User: The target is a bacteriocin immunity protein from Schleiferilactobacillus.

Target sequence: MSKPSITEQTQALFSDMYTILGPEFPKIRGFLLQAYKDLDRNAPQVIIARLTNTIYQESLGKRPAYPQQFEDDLAALGRLMTSNGYGYVLGYDWRNRYY

Starting antibody Fv, each chain numbered sequentially: VH: EVQLVESGGGLIQPGGSLRLSCAASGLTISKSGMSWVRQAPGKGLEWVSVINSGGSTYYADSVKGRFTISRDNSKNTLYLQMNSLRAEDTAVYYCARLRSSGQSWGQGTLVTVSS VL: DIQMTQSPSSLSASVGDRVTITCQASQDIVKFLNWYQQKPGKAPKLLIYDSSKLKTGVPSRFSGSGSGTDFTFTISSLQPEDIATYYCQQLFIYTLTFGQGTRLEIK

In silico complex, binder last:
């Protein structure tokens, strides 16, 4: 039985989210690509929070109709954070985002 | 459990038309990118087309202008309309969901384009 | 479009050998690359996603590495059931192109 690291699990989720989205979501795809690259040199909990804050900000008002698999992966990122004791990081510093 | 079942393959003469179907269960086609991939006998895999969740479509250069990917969300079915068929279109055609970690492939349906 | 070039096109090896297949992308695809195994008459089977991540249930003798344009797929100790054709595929852009394939045979 293999148990991937938080970073490895995050990479898999970001990659899946990136490939699920089509060109109709160019901003979110761009943020995902940058977040994926940032995982090489940064703690995953910081990058997850940055990405999720960014998606939250892009979804203010009317939430776009994201694919269900994207929403499932986004929820999985939240669970990855909470199950590793990083739930307090999510949504805490709105300035931690991509723009 | 995800199942993808292709149908509509057969023998057709050059210049003819054929429509392939892919009936899906265990996933909702309208909420995922869906692709057609083909494989000529004895040859490698060739990606043919994708329709993404937003309905935008993309094609390989080899089929652009002749093939049209579409879906019927009420029937949860993916289609490939193939027009102006050529001998080099002879292949097994697979429908697939080509996610990086959550893939599904059909069994394939054979299209033979021959005089 | 992004061209994916595999090397070699075919390969013969003995049971127990280490087998290496390479894939080169015509442009930077980060790590958005899959490796597939295909046996005659069957649909392709995903082995490795995101360049290096092993799909659940795939034997640990299979591995992948690389980023950018140069990628490597390795079988650490070839088994008889590994006879197949292997494909890489880029998932960086929507034209989800495959490499031309590598046919692997036992000597």
């Amino acid at each position: 039985m293999s148990k991937p690291s938080i970073t490895e699990q995050t990479q898999a989720l970001f990659s899946d989210m990136y490939t699920i989205l089509g060109p109709e979501f160019p901003k979110i795809r761009g943020f995902l690509l940058q977040a994926y690259k940032d995982l090489d040199r940064n703690a995953p909990q910081v990058i997850i929070a940055r990405l999720t804050n960014t998606i939250y900000q892009e979804s203010l008002g009317k939430r776009p109709a994201y694919p269900q698999q994207f929403e499932d992966d986004l929820a999985a990122l939240g669970r990855l954070m909470t199950s590793n004791g990083y739930g307090y990081v999510l949504g805490y510093d709105w300035r931690n985002r991509y723009y | 459990e995800v199942q993808l079942v292709e149908s509509g393959g057969g023998l057709i003469q050059p210049g003819g038309s054929l429509r392939l179907s892919c009936a899906a269960s265990g996933l909702t086609i309208s909420k995922s990118g869906m692709s057609w991939v083909r494989q000529a006998p004895g040859k490698g895999l060739e990606w043919v087309s994708v329709i993404n969740s937003g309905g935008s479509t993309y094609y390989a250069d080899s089929v652009k202008g002749r093939f049209t990917i579409s879906r019927d969300n009420s029937k949860n079915t993916l289609y490939l309309q193939m027009n102006s068929l050529r001998a080099e279109d002879t292949a097994v055609y697979y429908c697939a969901r080509l996610r990086s970690s959550g893939q599904s492939w059909g069994q394939g349906t054979l299209v033979t384009v021959s005089s | 479009d992004i061209q994916m070039t595999q090397s070699p096109s075919s390969l013969s090896a003995s049971v127990g050998d280490r087998v290496t297949i390479t894939c080169q992308a015509s442009q930077d695809i980060v790590k958005f690359l899959n490796w597939y195994q295909q046996k005659p008459g069957k649909a392709p089977k995903l082995l490795i996603y995101d360049s290096s991540k092993l799909k659940t249930g795939v034997p640990s003798r299979f591995s992948g590495s690389g980023s950018g344009t140069d990628f490597t797929f390795t079988i650490s100790s070839l088994q008889p059931e590994d006879i197949a054709t292997y494909y890489c595929q880029q998932l960086f852009i929507y034209t989800l192109t495959f490499g031309q394939g590598t046919r692997l045979e036992i000597k």

Expert: All structures and binding effects here are computed, and none of these antibodies has been made or assayed.

User: The first round is light p.Lys53Phe/p.Tyr94Gln. What happens?

Expert: Light Lys53 hydrogen-bonds to target Gln11 and touches Ala12; light Tyr94 lies against target Gly22, Pro23 and Arg29, hydrogen-bonding to the last. Computed binding holds roughly steady, so the starting design remains the running best. Phe53 covers target Glu8, Gln11 and Ala12, while Gln94 only grazes the target. A gain may offset a loss.

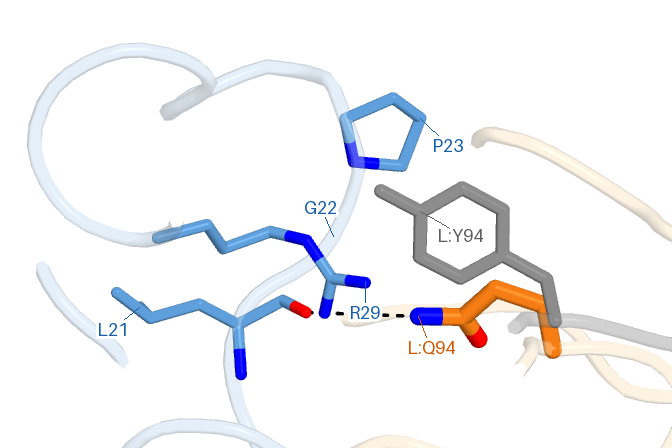
Light p.Tyr94Gln beside target Leu21, Gly22, Pro23 and Arg29, with the old side chain gray, the new orange and the target blue. Here and below, any dashes link polar atoms that lie close in one sampled model; only those that persist from model to model count as bonds in the text.

User: What about light p.Phe92Tyr/p.Tyr94Asn?

Expert: Light Phe92 rests on target Tyr18 and Leu33, its backbone bonding to Tyr18; light Tyr94 covers the target loop at Pro23. The pair is predicted to weaken binding greatly. No reliable pose emerges. A hydroxyl may suit the hydrophobic patch poorly, but either replacement could be responsible.

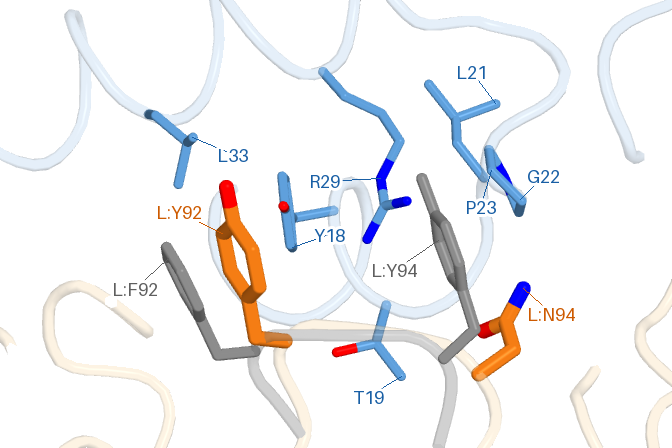
Light p.Phe92Tyr/p.Tyr94Asn near target Tyr18, Pro23, Arg29 and Leu33.

User: And heavy p.Tyr58Gln/light p.Phe92Asn?

Expert: Heavy Tyr58 leans on target Pro23, and light Phe92 on target Tyr18 and Leu33. This variant is far inferior by the score. Its placement is uncertain, though two polar amides plausibly make poor substitutes for rings on nonpolar surfaces.

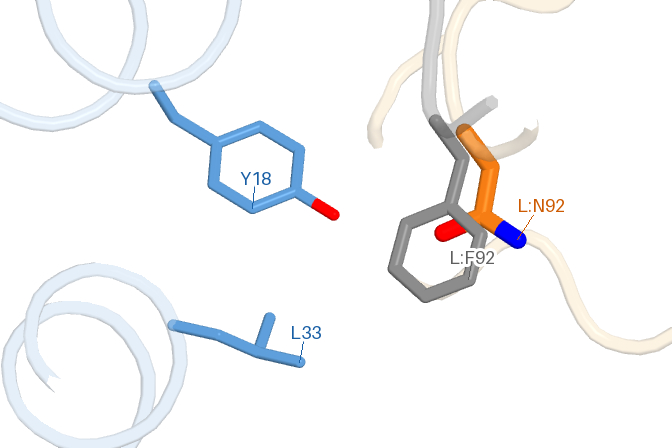
Light p.Phe92Asn, overlaid on the earlier pose, with target Tyr18 and Leu33.

User: How does heavy p.Arg97Lys fare?

Expert: Heavy Arg97 just brushes target Gln69. Predicted binding is essentially unchanged, and the replacement is not kept. Lysine retains the charge and the marginal contact, so little seems to depend on arginine itself.

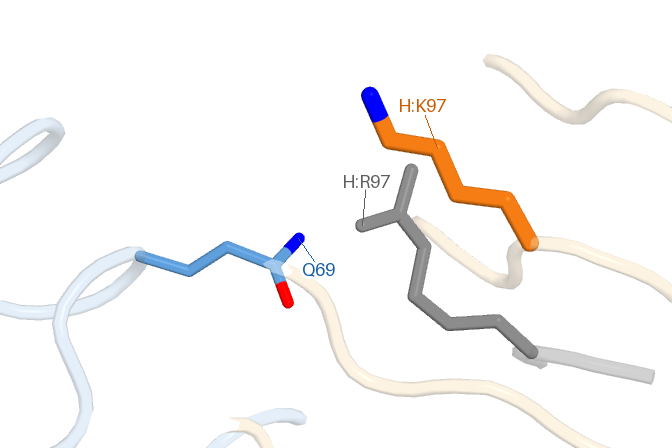
Heavy p.Arg97Lys next to target Gln69.

User: Next is heavy p.Ser32Asp/light p.Asp50Tyr/p.Phe92His.

Expert: Heavy Ser32 grazes target Gln69, light Asp50 hydrogen-bonds to target Ser15, and light Phe92 sits on the Tyr18–Leu33 patch. Computed binding goes down. Without a trustworthy pose, the added charge, added bulk and more polar ring all remain possible causes.

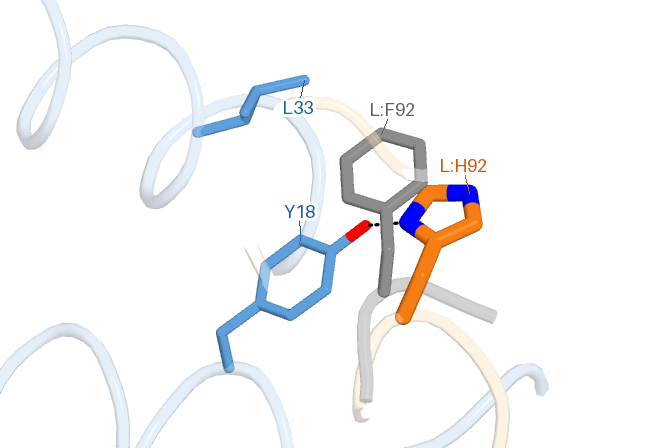
Light p.Phe92His with target Tyr18 and Leu33.

User: What does light p.Val30Tyr/p.Asp50Tyr do?

Expert: Light Val30 touches target Tyr36, and light Asp50 bonds to target Ser15. Together the replacements are predicted to weaken binding sharply. The complex cannot be placed with confidence; two large rings may crowd the target's helices.

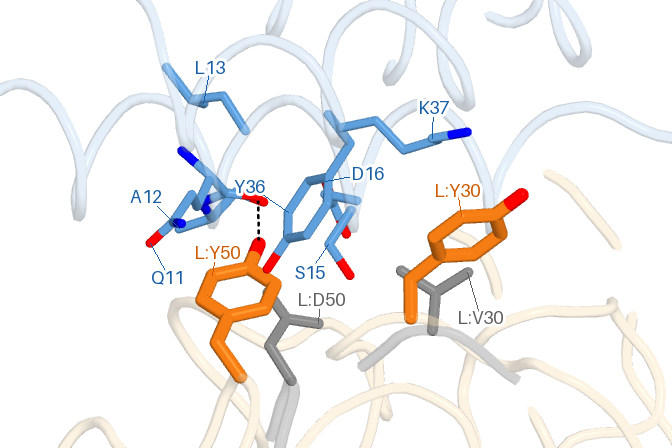
Light p.Val30Tyr/p.Asp50Tyr near target Gln11, Ser15, Tyr36 and Lys37.

User: And heavy p.Ser53Pro?

Expert: Heavy Ser53, in CDR-H2, lies against target Pro67. The variant is superior by the score and becomes the running best. Proline keeps that contact, while heavy Ser32 gains a hydrogen bond to target Gln69, heavy Ser56 meets target Pro23, and heavy Ser100 meets target Ser15. Restricting the backbone may position the loops favorably in this background.

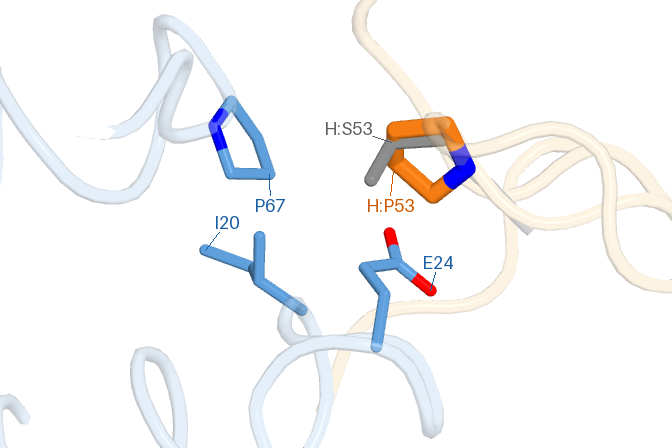
Heavy p.Ser53Pro among target Ile20, Glu24 and Pro67.

User: What follows from heavy p.Gly54Ser/p.Arg99His?

Expert: The backbone of heavy Gly54 bonds to target Glu24. Heavy Arg99 forms a salt bridge with target Asp16 and touches Ile20 and Gln69. Computed binding goes down steeply. No dependable pose results. Histidine, shorter and mostly neutral, probably cannot replace the salt bridge, and losing glycine may also strain CDR-H2.

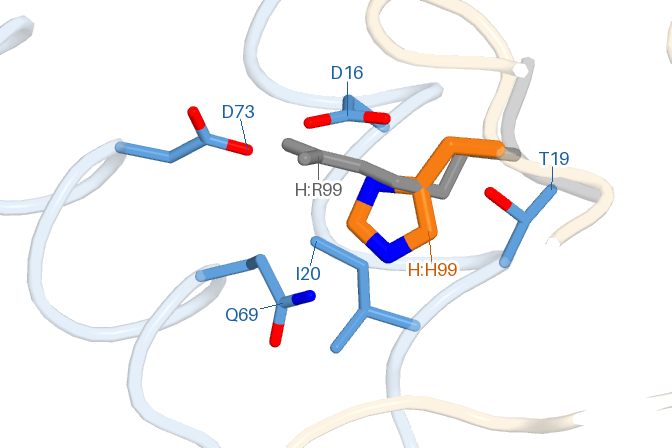
Heavy p.Arg99His, overlaid on the earlier pose, with target Asp16, Ile20, Gln69 and Asp73.

User: How about heavy p.Ser101Thr/light p.Val30Ile?

Expert: Heavy Ser101 skims target Asp16, and light Val30 rests on target Tyr36. The result is far inferior by the score. Each residue grows by just one carbon, yet the pose becomes unreliable. Space may be tight, but the contacts do not explain so large a drop.

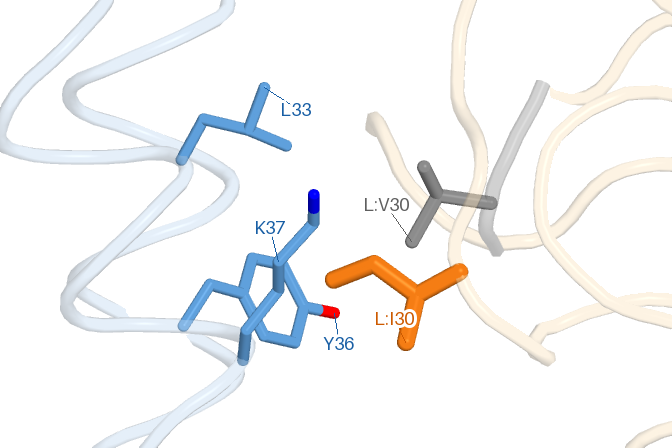
Light p.Val30Ile near target Leu33, Tyr36 and Lys37.

User: What about light p.Phe92Leu alone?

Expert: Light Phe92 covers target Tyr18 and Leu33, with backbone bonds to Tyr18 and Arg29. Leucine is predicted to weaken binding. All those contacts persist, and light Val30 even reaches target Lys37. A flat, nonpolar ring probably fills this patch better, consistent with the poor showing of variants carrying tyrosine, asparagine or histidine here.

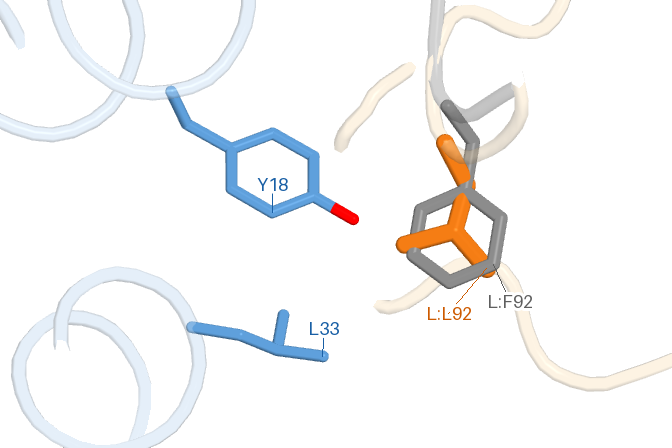
Light p.Phe92Leu beside target Tyr18 and Leu33.

User: And heavy p.Pro53Ala?

Expert: Heavy Pro53 sits against target Pro67. Computed binding goes down. Alanine still touches Pro67, but heavy Ser56 leaves target Pro23 and heavy Ser100 loses a bond to the target Asp16 backbone. This position seems to act through its neighbors' placement.

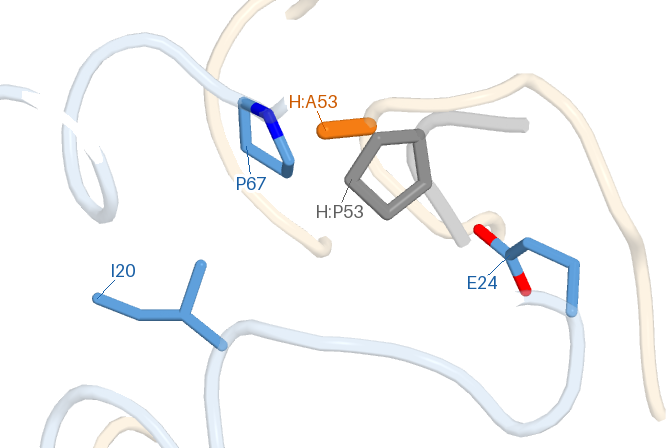
Heavy p.Pro53Ala with target Ile20, Glu24 and Pro67.

User: What happens with heavy p.Asn52Tyr/p.Ser100Gly/light p.Ile93Asp?

Expert: Heavy Asn52 touches target Gly22. Heavy Ser100 contacts target Ser15 and bonds to Asp16 and Thr19, while light Ile93 grazes target Arg29. The trio is predicted to strengthen binding greatly and becomes the running best.

Tyr52 spans target Gly22 and Pro23, Gly100 keeps the backbone bond to Thr19, and Asp93 remains peripheral. Heavy Arg99 shifts toward target Thr19, giving up Ile20 and its Asp16 salt bridge. A ring over the target loop and a closer-fitting CDR-H3 could both help, but no replacement is isolated.

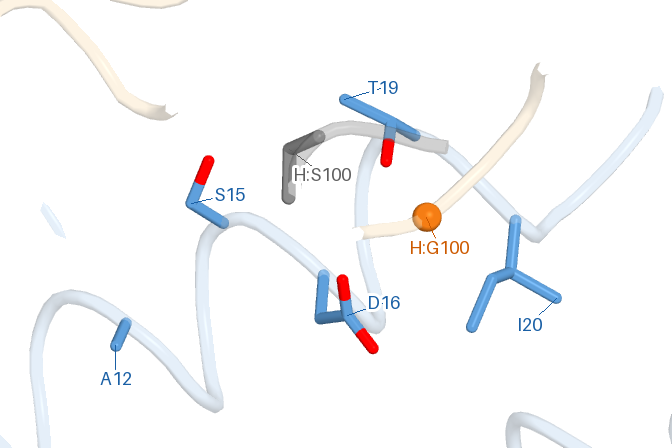
Heavy p.Ser100Gly near target Ser15, Asp16, Thr19 and Ile20.

User: Next comes heavy p.Ser32Asn/p.Tyr52Asn/p.Gly100Ser.

Expert: Heavy Ser32 is at the edge of target Gln69, heavy Tyr52 covers target Gly22 and Pro23, and heavy Gly100 bonds to target Thr19. By the score, this is far inferior. Asn52 turns to bond with target Glu24, Ser100 bonds to target Asp16, and Asn32 stays marginal. Light Asp93 is still present, suggesting that Tyr52, Gly100 or both matter, though Asn32 could contribute to the loss.

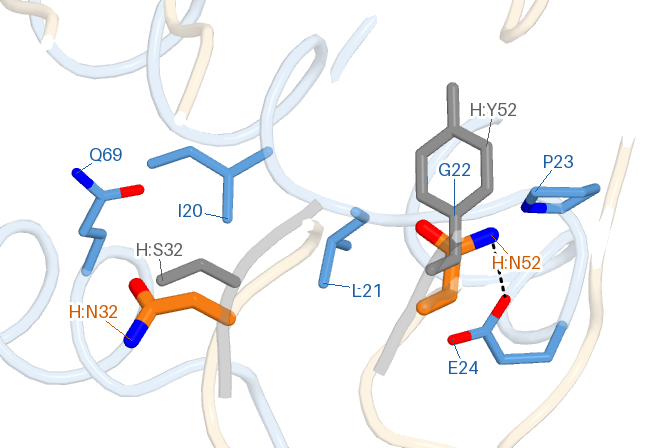
Heavy p.Ser32Asn/p.Tyr52Asn near target Gly22, Pro23, Glu24 and Gln69.

User: How does heavy p.Gly54Thr do?

Expert: Heavy Gly54 bonds to target Glu24 through its backbone. Computed binding goes down. Threonine bonds to Glu24 and touches target Phe25, but heavy Ser56, Arg97 and Arg99 each lose a contact. The turn may need glycine's backbone freedom, which also fits the earlier serine variant.

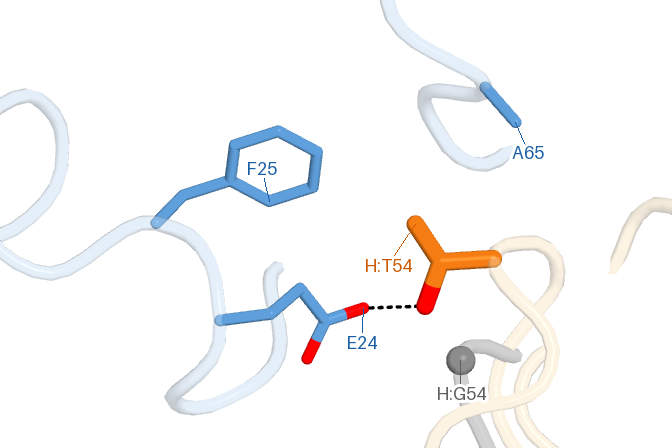
Heavy p.Gly54Thr beside target Glu24, Phe25 and Ala65.

User: And heavy p.Pro53Ser/p.Leu98Val?

Expert: Heavy Pro53 touches target Pro67, while heavy Leu98 has no lasting target contact. The pair is superior by the score and becomes the running best. Ser53 keeps the Pro67 contact, and Val98 grazes target Thr19 and Ile20. Heavy Arg99 leaves target Thr19, moves away from the like charge of Arg29 and regains its Asp16 salt bridge. Heavy Ser32 and Gly55 gain bonds to target Gln69 and Glu24, respectively. Valine may reseat CDR-H3, and proline's earlier advantage may depend on context, but the two effects cannot be separated.

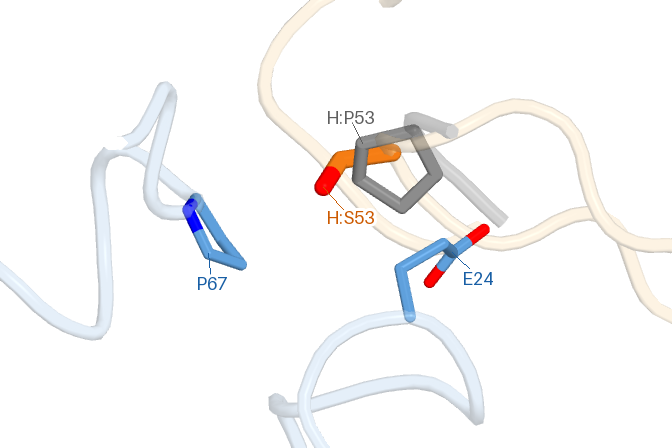
Heavy p.Pro53Ser with target Glu24 and Pro67.

User: What about heavy p.Gly55Lys/light p.Asp50Leu?

Expert: Heavy Gly55 makes a backbone bond to target Glu24, and light Asp50 hydrogen-bonds to target Ser15 and Tyr36. Predicted binding hardly moves, so the running best stands. Lys55 preserves the backbone bond. Leu50 nestles against target Gln11, Ser15 and Tyr36, while light Lys53 loses touch with target Glu8 and Ala12. Nonpolar contact may compensate for the missing hydrogen bonds.

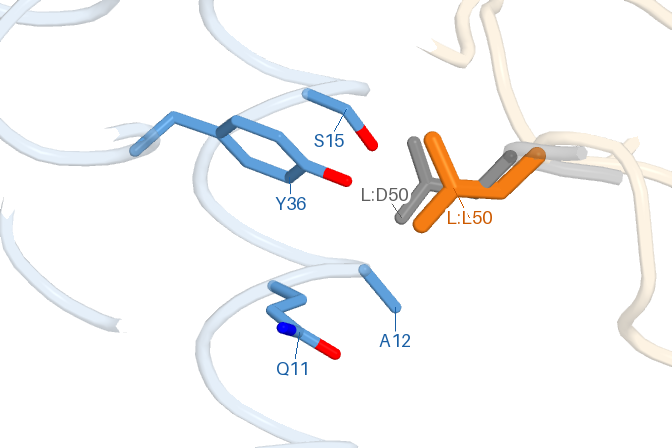
Light p.Asp50Leu among target Gln11, Ala12, Ser15 and Tyr36.

User: And heavy p.Tyr52Asn/p.Gly100Asn/p.Ser101Tyr?

Expert: Heavy Tyr52 covers target Gly22 and Pro23, while the backbones of heavy Gly100 and Ser101 bond to target Asp16. Computed binding goes down heavily. Asn52 moves to target Ile20, Asn100 bonds to target Ser15, Asp16 and Thr19, and Tyr101 reaches target Ala12, Leu13 and Asp73. Heavy Lys31, Ser32 and Gly55 lose their earlier bonds. Bulk in CDR-H3 and the missing ring may shift the antibody in a way the new contacts cannot repay.

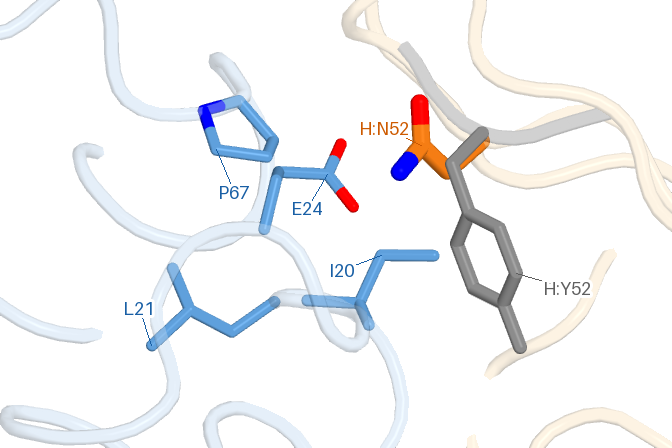
Heavy p.Tyr52Asn, with the old binder overlaid on the new pose, near target Ile20, Leu21, Glu24 and Pro67.

User: Which design is best overall, and what does this target want?

Expert: The best carries heavy p.Asn52Tyr/p.Leu98Val/p.Ser100Gly/light p.Ile93Asp, with heavy position 53 back to serine. It is far superior to the start by the score, and its interface is confidently modelled.

Final sequence: VH: EVQLVESGGGLIQPGGSLRLSCAASGLTISKSGMSWVRQAPGKGLEWVSVIYSGGSTYYADSVKGRFTISRDNSKNTLYLQMNSLRAEDTAVYYCARVRGSGQSWGQGTLVTVSS VL: DIQMTQSPSSLSASVGDRVTITCQASQDIVKFLNWYQQKPGKAPKLLIYDSSKLKTGVPSRFSGSGSGTDFTFTISSLQPEDIATYYCQQLFDYTLTFGQGTRLEIK

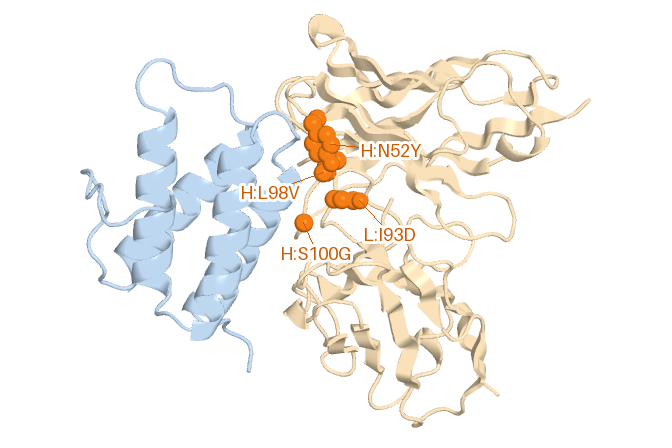
The final complex, with the target pale blue, the antibody pale orange and side chains that differ from the start as orange spheres.

The predictions favor aromatic rings on two target surfaces. Light Phe92 and the unvaried light Phe32 cover the patch around Tyr18 and Leu33, while heavy Tyr52, heavy Tyr58 and light Tyr94 surround the loop at Pro23. Of these, only Phe92 is supported by a single replacement.

They also favor a long positive side chain at heavy 99, facing target Asp16 and Asp73, with compact neighbors: Val98, Gly100 and Ser101, the last two bonding to Asp16 through their backbones. Glycine is preferred at heavy 54, near target Glu24, and the choice at heavy 53 appears to depend on context.

Heavy 97 accepts lysine, and heavy 55, light 50 and light 53 tolerate some change in the combinations tried. The predictions argue against replacing light Phe92 or heavy Gly54 and, less certainly, against enlarging light 30, heavy 100 or heavy 101, or placing tyrosine at light 50.